Biochemist: The target is Protein C10 from Panpulmonata: MAYGKPHLTLHECKGALRDILDTFNLPENVAKLDEARLAAGNDMLKSMQNIFPTATQMQIQVIERYGFLADGEGLVQFTKVVRSYEDQDPDVRLLNSQLRSILLPPVTVTHPNVNQNGGS

The starting nanobody, numbered sequentially, is: QVQLQESGGGLVQAGGSLRLSCAASGSVSGSLLTGWYRQAPGKQRELLASIIISGSTRYADSVKDRFTISRDNAKNTVYLQINSLKPEDTAVYYCNSLYLKGGFVLESYWGQGTQVTVSS

The two are predicted to dock like this:
Amino acid sequence: MAYGKPHLTLHECKGALRDILDTFNLPENVAKLDEARLAAGNDMLKSMQNIFPTATQMQIQVIERYGFLADGEGLVQFTKVVRSYEDQDPDVRLLNSQLRSILLPPVTVTHPNVNQNGGS
Amino acid sequence: QVQLQESGGGLVQAGGSLRLSCAASGSVSGSLLTGWYRQAPGKQRELLASIIISGSTRYADSVKDRFTISRDNAKNTVYLQINSLKPEDTAVYYCNSLYLKGGFVLESYWGQGTQVTVSS
């Protein structure tokens, strides 16, 4: 891949997504994510605002291992790569869906008021 | 739809201090992570410090004993206190903020930069 521009193969993309899911499921990280949810109480918008910053720090550490900058810019570039494969590959779509299900607050139904479907 | 404005740069003698500010305006809900960066002539941009909205911070090893990042969430402003300045700290200082927008879209925004010049 060209220097200074992160690139992932499809295999690496799936590996990175699995590593992020595994990282979220480490006991200490489950505790941090649960603490963020508790701090928000039953307010869905506050729950997302508390969960996403914490999850961002966890994701940044994983994507660094795959050549992305360990910052917000790296995460933006990583999500663009994931989207480029999500349109073509059902495994990437499934893995990304599993990520979203961890980040969303537990509600009765996933519906358009969250608009998680942006372009898919 | 987020504008970032850096301020607080200038000319300062070695050993001095400055407090840089990164004020966000526009559609400022959804802030996840803000970082301070610098770029000296002929060098690559480097991440100095970052902070999430809940207050957790990270620092580059090169600056962690002299620089302090903080935020005032009511003012949507992130600060970088830069102490014990040396001529090698001369650079343009930038902030970048990562936002979660509708549809789970991550977007990052850069400020225009503020010049810090340290004279010996």

Where does it sit?

Structural biologist: On a mostly helical surface. Its CDRs cover target M48, F52, P53, T56, Q57, G72 and L75, while framework Y37 and W110 meet target D71 and E73. All structures and outcomes here are computed: plausible, but untested by experiment. Substitutions are always in the binder, and each variant is compared with the best design so far, the reference.

Biochemist: What about I53→A + N96→R + G103→D? I53 rests on target P53; the others graze target E73 and Q116.

Structural biologist: Predicted affinity is far lower, with no reliable pose. The new charges or the smaller side chain could be responsible.

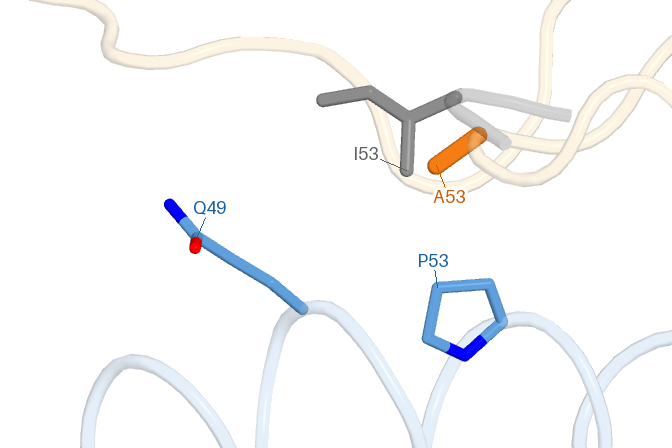
I53→A near target Q49 and P53, with the old side chain gray, the new orange and target residues blue. In every panel, a dashed line is a polar contact in that particular model; the description keeps to bonds found in a majority of the models.

Biochemist: And L32→K + L98→P + L100→S? These leucines cover target F52, P53 and G72.

Structural biologist: The variant is predicted to bind much more weakly and finds no convincing placement. Stripping hydrophobic cover from target F52 probably hurts.

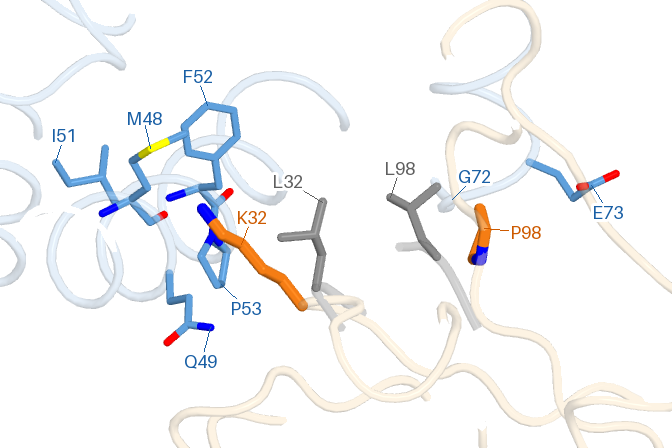
L32→K and L98→P, overlaid on the reference pose, near target F52, P53 and G72.

Biochemist: L98→P + L100→F + G103→V changes contacts with target G72, F52 and, marginally, Q116.

Structural biologist: Predicted affinity drops sharply, and the pose is uncertain. Proline removes a backbone NH and may distort CDR3.

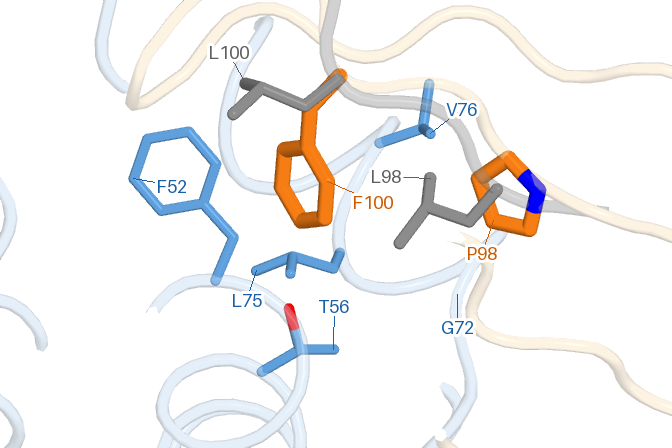
L100→F and L98→P near target F52, G72 and L75.

Biochemist: Take L32→V + L106→N + E107→F. The leucines touch target F52, P53 and L75; E107 brushes target V76.

Structural biologist: Much weaker binding is predicted, without a dependable pose. Valine is shorter and asparagine polar, so both nonpolar contacts may suffer.

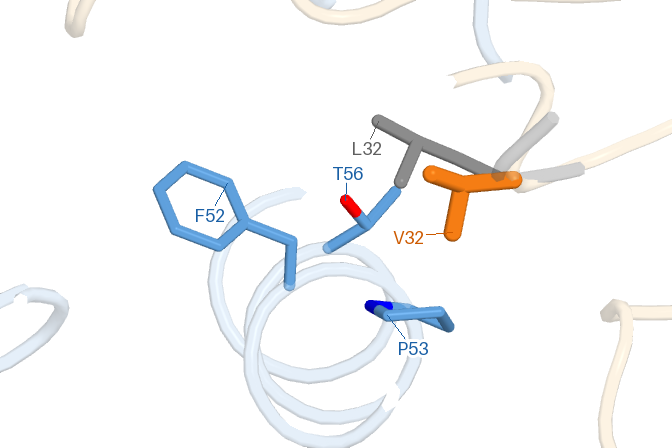
L32→V, overlaid on the reference pose, near target F52 and P53.

Biochemist: What of L32→Y + L100→Y + S108→Y? Both leucines meet target F52, and S108 skims target E73 and V76.

Structural biologist: Predicted affinity is far lower, and no clear pose emerges. Tyrosines can stack against phenylalanine, but may be too bulky here.

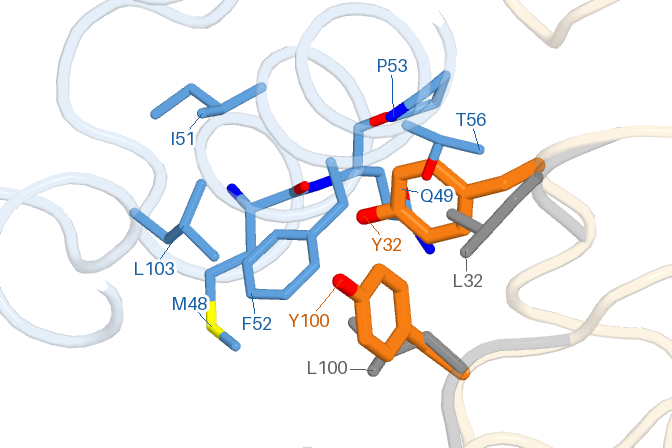
L32→Y and L100→Y, overlaid on the reference pose, near target F52 and P53.

Biochemist: Then I52→N + L100→F + G103→Q, where I52 lies against target P53 and Q57, L100 against F52, and G103 near Q116?

Structural biologist: It is predicted to bind far more weakly. F100 reaches target M44, M48 and F52, but N52 and Q103 hold no stable contact. The pose shifts, L32 leaves target P53, and S56 loses its hydrogen bond to target Q57. New local contacts apparently cannot offset that.

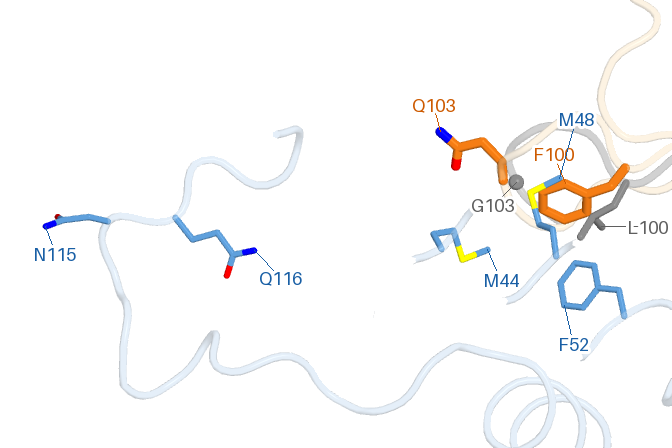
L100→F and G103→Q near target M44, M48, F52 and Q116.

Biochemist: How does L32→R + N96→H + L100→S fare? The leucines flank target F52; N96 barely reaches target E73.

Structural biologist: Predicted affinity falls steeply, with no trustworthy pose. Again, polar replacements probably suit target F52 poorly.

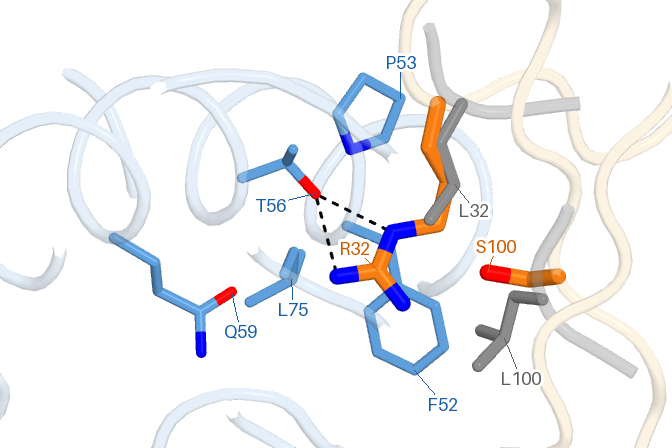
L32→R and L100→S near target F52 and P53.

Biochemist: Consider S31→Y + I52→S + F104→I. S31 grazes target P53, I52 touches P53 and Q57, and F104 covers target M48, F52 and L104.

Structural biologist: Binding is predicted to be much weaker. With no settled pose, I cannot separate the causes.

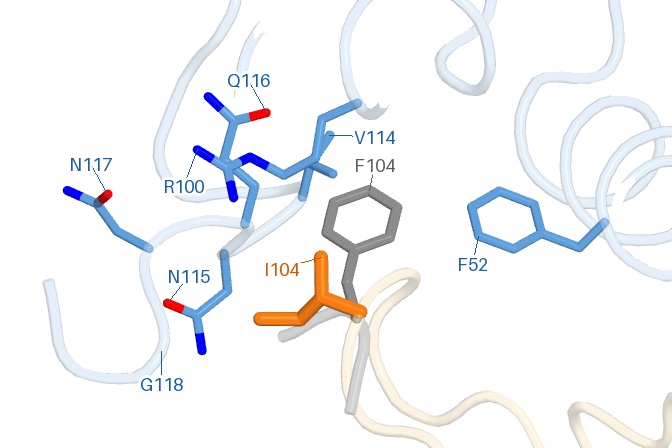
F104→I, overlaid on the reference pose, near target F52 and R100.

Biochemist: And L33→I + R58→K + L106→I + S108→A? The leucines contact target T56 and L75; the others touch only lightly.

Structural biologist: Predicted affinity is far lower, and the placement unreliable. Isoleucine branches closer to the backbone than leucine, so even conservative substitutions may spoil a fit.

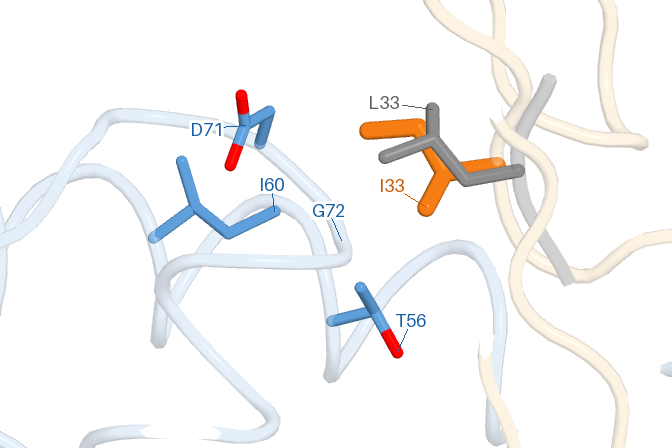
L33→I near target T56, D71 and G72.

Biochemist: What about G30→I + I53→S + F104→L? G30 has no lasting contact, I53 meets target P53, and F104 covers target M48, F52 and L104.

Structural biologist: This variant is predicted to bind more tightly and becomes the reference. I30 packs against target M48 and Q49, and L33 gains target D71, while S53 and binder L104 touch only lightly. The added hydrophobic surface at 30 plausibly helps, though it isn't tested alone.

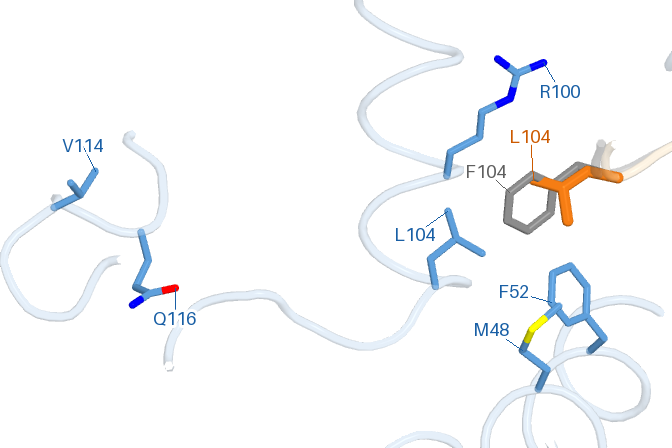
F104→L near target M48, F52 and L104.

Biochemist: Next is S54→I + R58→K + V105→D. S54 brushes target T54, R58 brushes Q57 and Q61, and V105 has no steady partner.

Structural biologist: Predicted affinity is higher, so all three carry forward. D105 forms a salt bridge with target R83, a likely contributor. I54 skims target Q49, N50, P53 and T54, and K58 skims Q61.

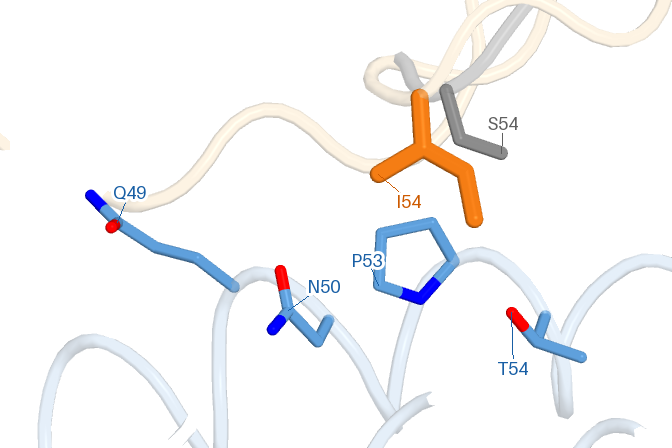
S54→I near target Q49, N50, P53 and T54.

Biochemist: And I52→W + I54→L + L106→I? I52 sits on target P53 and Q57, I54 lightly on Q49 through T54, and L106 on L75.

Structural biologist: Far weaker binding is predicted. W52 spreads over target T56, Q57 and I60, L54 meets P53, and I106 adds V76, but binder L33 loses target T56. The tryptophan may crowd it out.

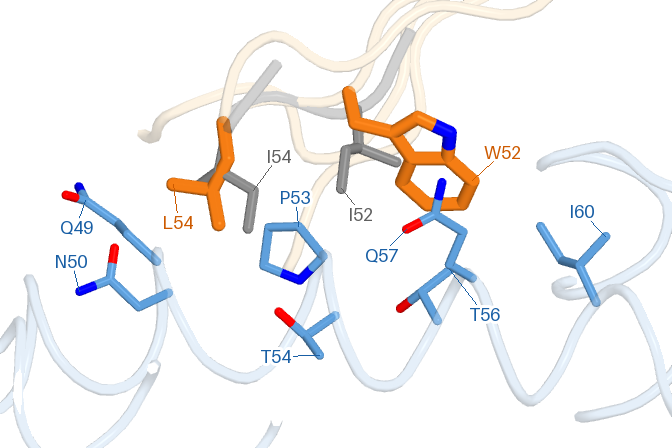
I52→W and I54→L near target P53, T56, Q57 and I60.

Biochemist: Take S31→L + I52→T + K101→T + G102→P. S31 grazes target P53, I52 meets P53 and Q57, and the CDR3 pair has no stable contact.

Structural biologist: It is predicted to bind more tightly and is the new reference. T52 keeps target Q57, L31 only grazes P53, and T101 and P102 remain without partners. Contacts don't explain the gain; proline might stiffen the loop.

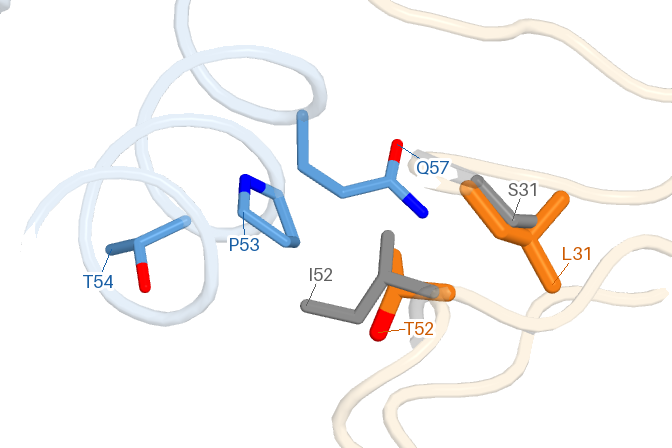
I52→T and S31→L near target P53, T54 and Q57.

Biochemist: What of I30→Y + L33→K + S50→T + I54→R? I30 now covers target L45, M48 and Q49, L33 meets T56, S50 brushes Q57, and I54 meets P53 and T54.

Structural biologist: Predicted affinity is much lower, with no credible pose. Putting charges in place of hydrophobic packing is probably costly.

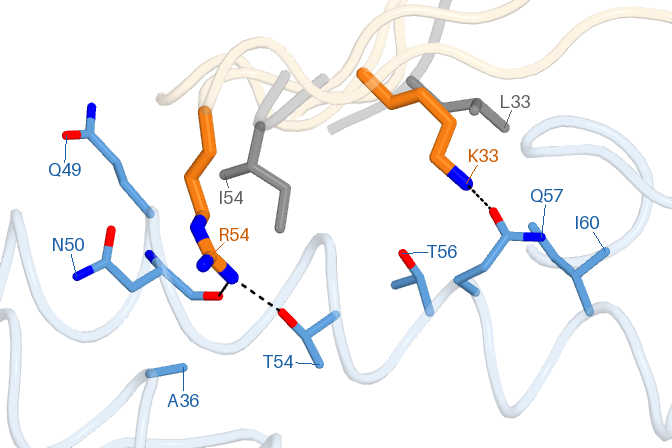
I54→R and L33→K near target T54 and T56.

Biochemist: And L33→F + L98→F + L100→G, whose leucines touch target T56, G72 and F52 respectively?

Structural biologist: That is predicted to bind far more weakly. Both phenylalanines contact target G72, and F98 adds E73 and V76, but G100 scarcely reaches F52. Although T101 moves onto target F52, I30 loses target Q49 and I54 loses target P53, suggesting the rings unseat the binder.

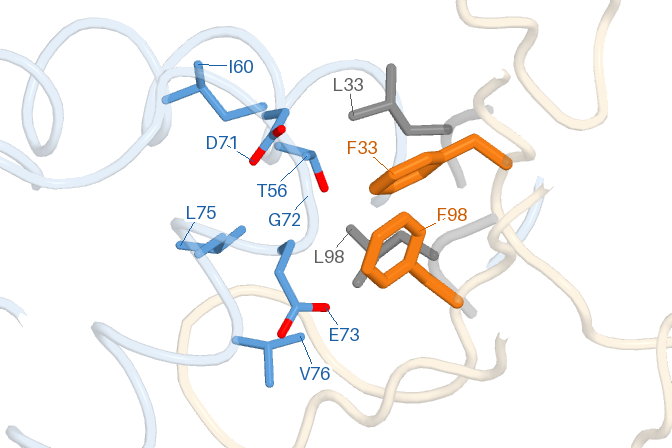
L33→F and L98→F near target T56, G72, E73 and V76.

Biochemist: Consider L32→F + L100→I + L104→K + L106→V. These leucines cover target F52, P53, L104, L75 and T79.

Structural biologist: Predicted affinity falls a long way. F32 and I100 still touch target F52, but K104 has no steady contact, and V106 trades target L75 for V76. Losing those leucine pairings may be the cost.

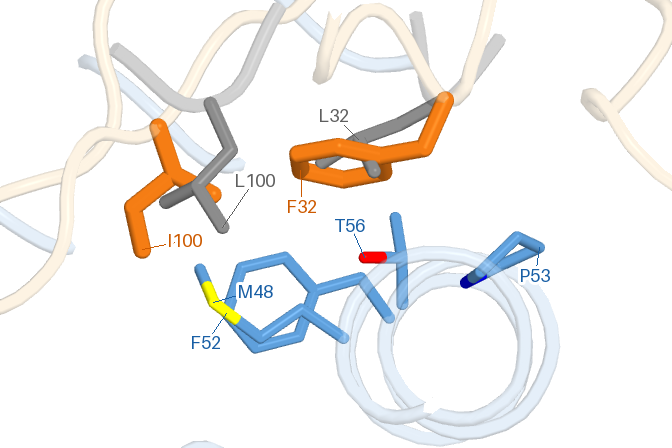
L32→F and L100→I near target F52, P53 and T56.

Biochemist: How about L31→N + I54→V + S56→G? L31 grazes target P53, I54 meets P53 and T54, and S56 now lacks a steady partner.

Structural biologist: Predicted affinity is essentially unchanged, and the reference stays. V54 retains target P53, while N31 and G56 touch only lightly. These edge positions seem to tolerate such trimming.

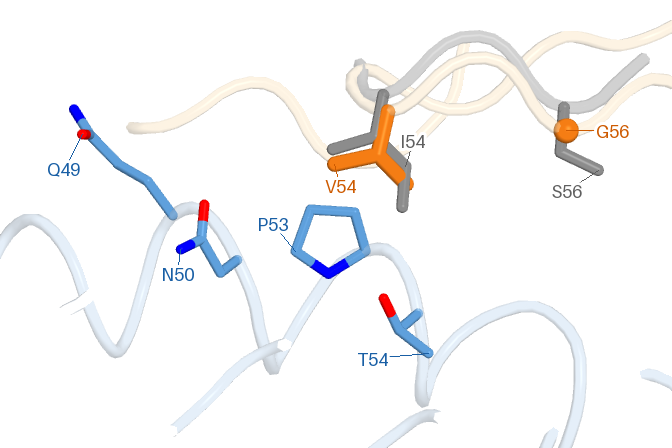
I54→V and S56→G near target P53 and T54.

Biochemist: And L33→W + S53→L + I54→M + S108→M? L33 meets target T56, I54 meets P53 and T54, and the serines skim Q49, P53, E73 and V76.

Structural biologist: It is predicted to bind more weakly. W33 adds target I60, D71 and G72, while L53 and M54 both pack against P53. M108 settles on target E73 as W110 loses its packing and hydrogen bond there, so methionine may displace a useful partner.

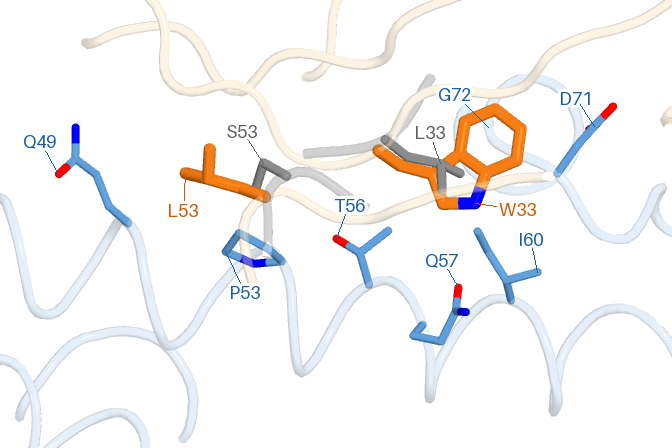
L33→W and S53→L near target Q49, P53, T56 and D71.

Biochemist: Which design is best overall?

Structural biologist: The one carrying G30→I + S31→L + I52→T + I53→S + S54→I + R58→K + K101→T + G102→P + F104→L + V105→D. It has a confidently modelled interface and is predicted to bind far more tightly than the start: QVQLQESGGGLVQAGGSLRLSCAASGSVSILLLTGWYRQAPGKQRELLASITSIGSTKYADSVKDRFTISRDNAKNTVYLQINSLKPEDTAVYYCNSLYLTPGLDLESYWGQGTQVTVSS

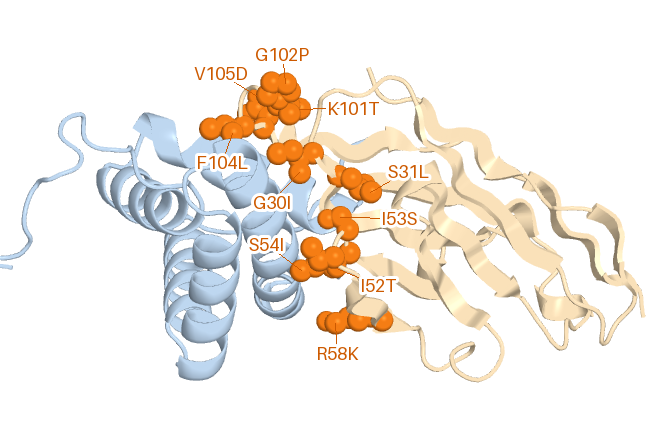
The final complex, with the target pale blue, the binder pale orange and side chains differing from the start as orange spheres.

Biochemist: So what does this target want?

Structural biologist: The predictions favor aliphatic packing with a few polar anchors. Binder L32 and L100 cover target F52, L33 meets target T56, L98 meets target G72, and L106 meets target L75 and T79. Every variant replacing one of these leucines loses predicted affinity, though always alongside other substitutions.

Around them, the favored residues are isoleucine at 30 against target L45, M48 and Q49, threonine at 52 against target Q57, isoleucine or valine at 54 against target P53, and leucine at 104 against target L104. The anchors are binder D105 with target R83, Y37 with target D71, and W110 with target E73.

The predictions argue against charges on the hydrophobic patches, proline at 98, and aromatic bulk in place of those five leucines, which can add contacts while displacing existing ones.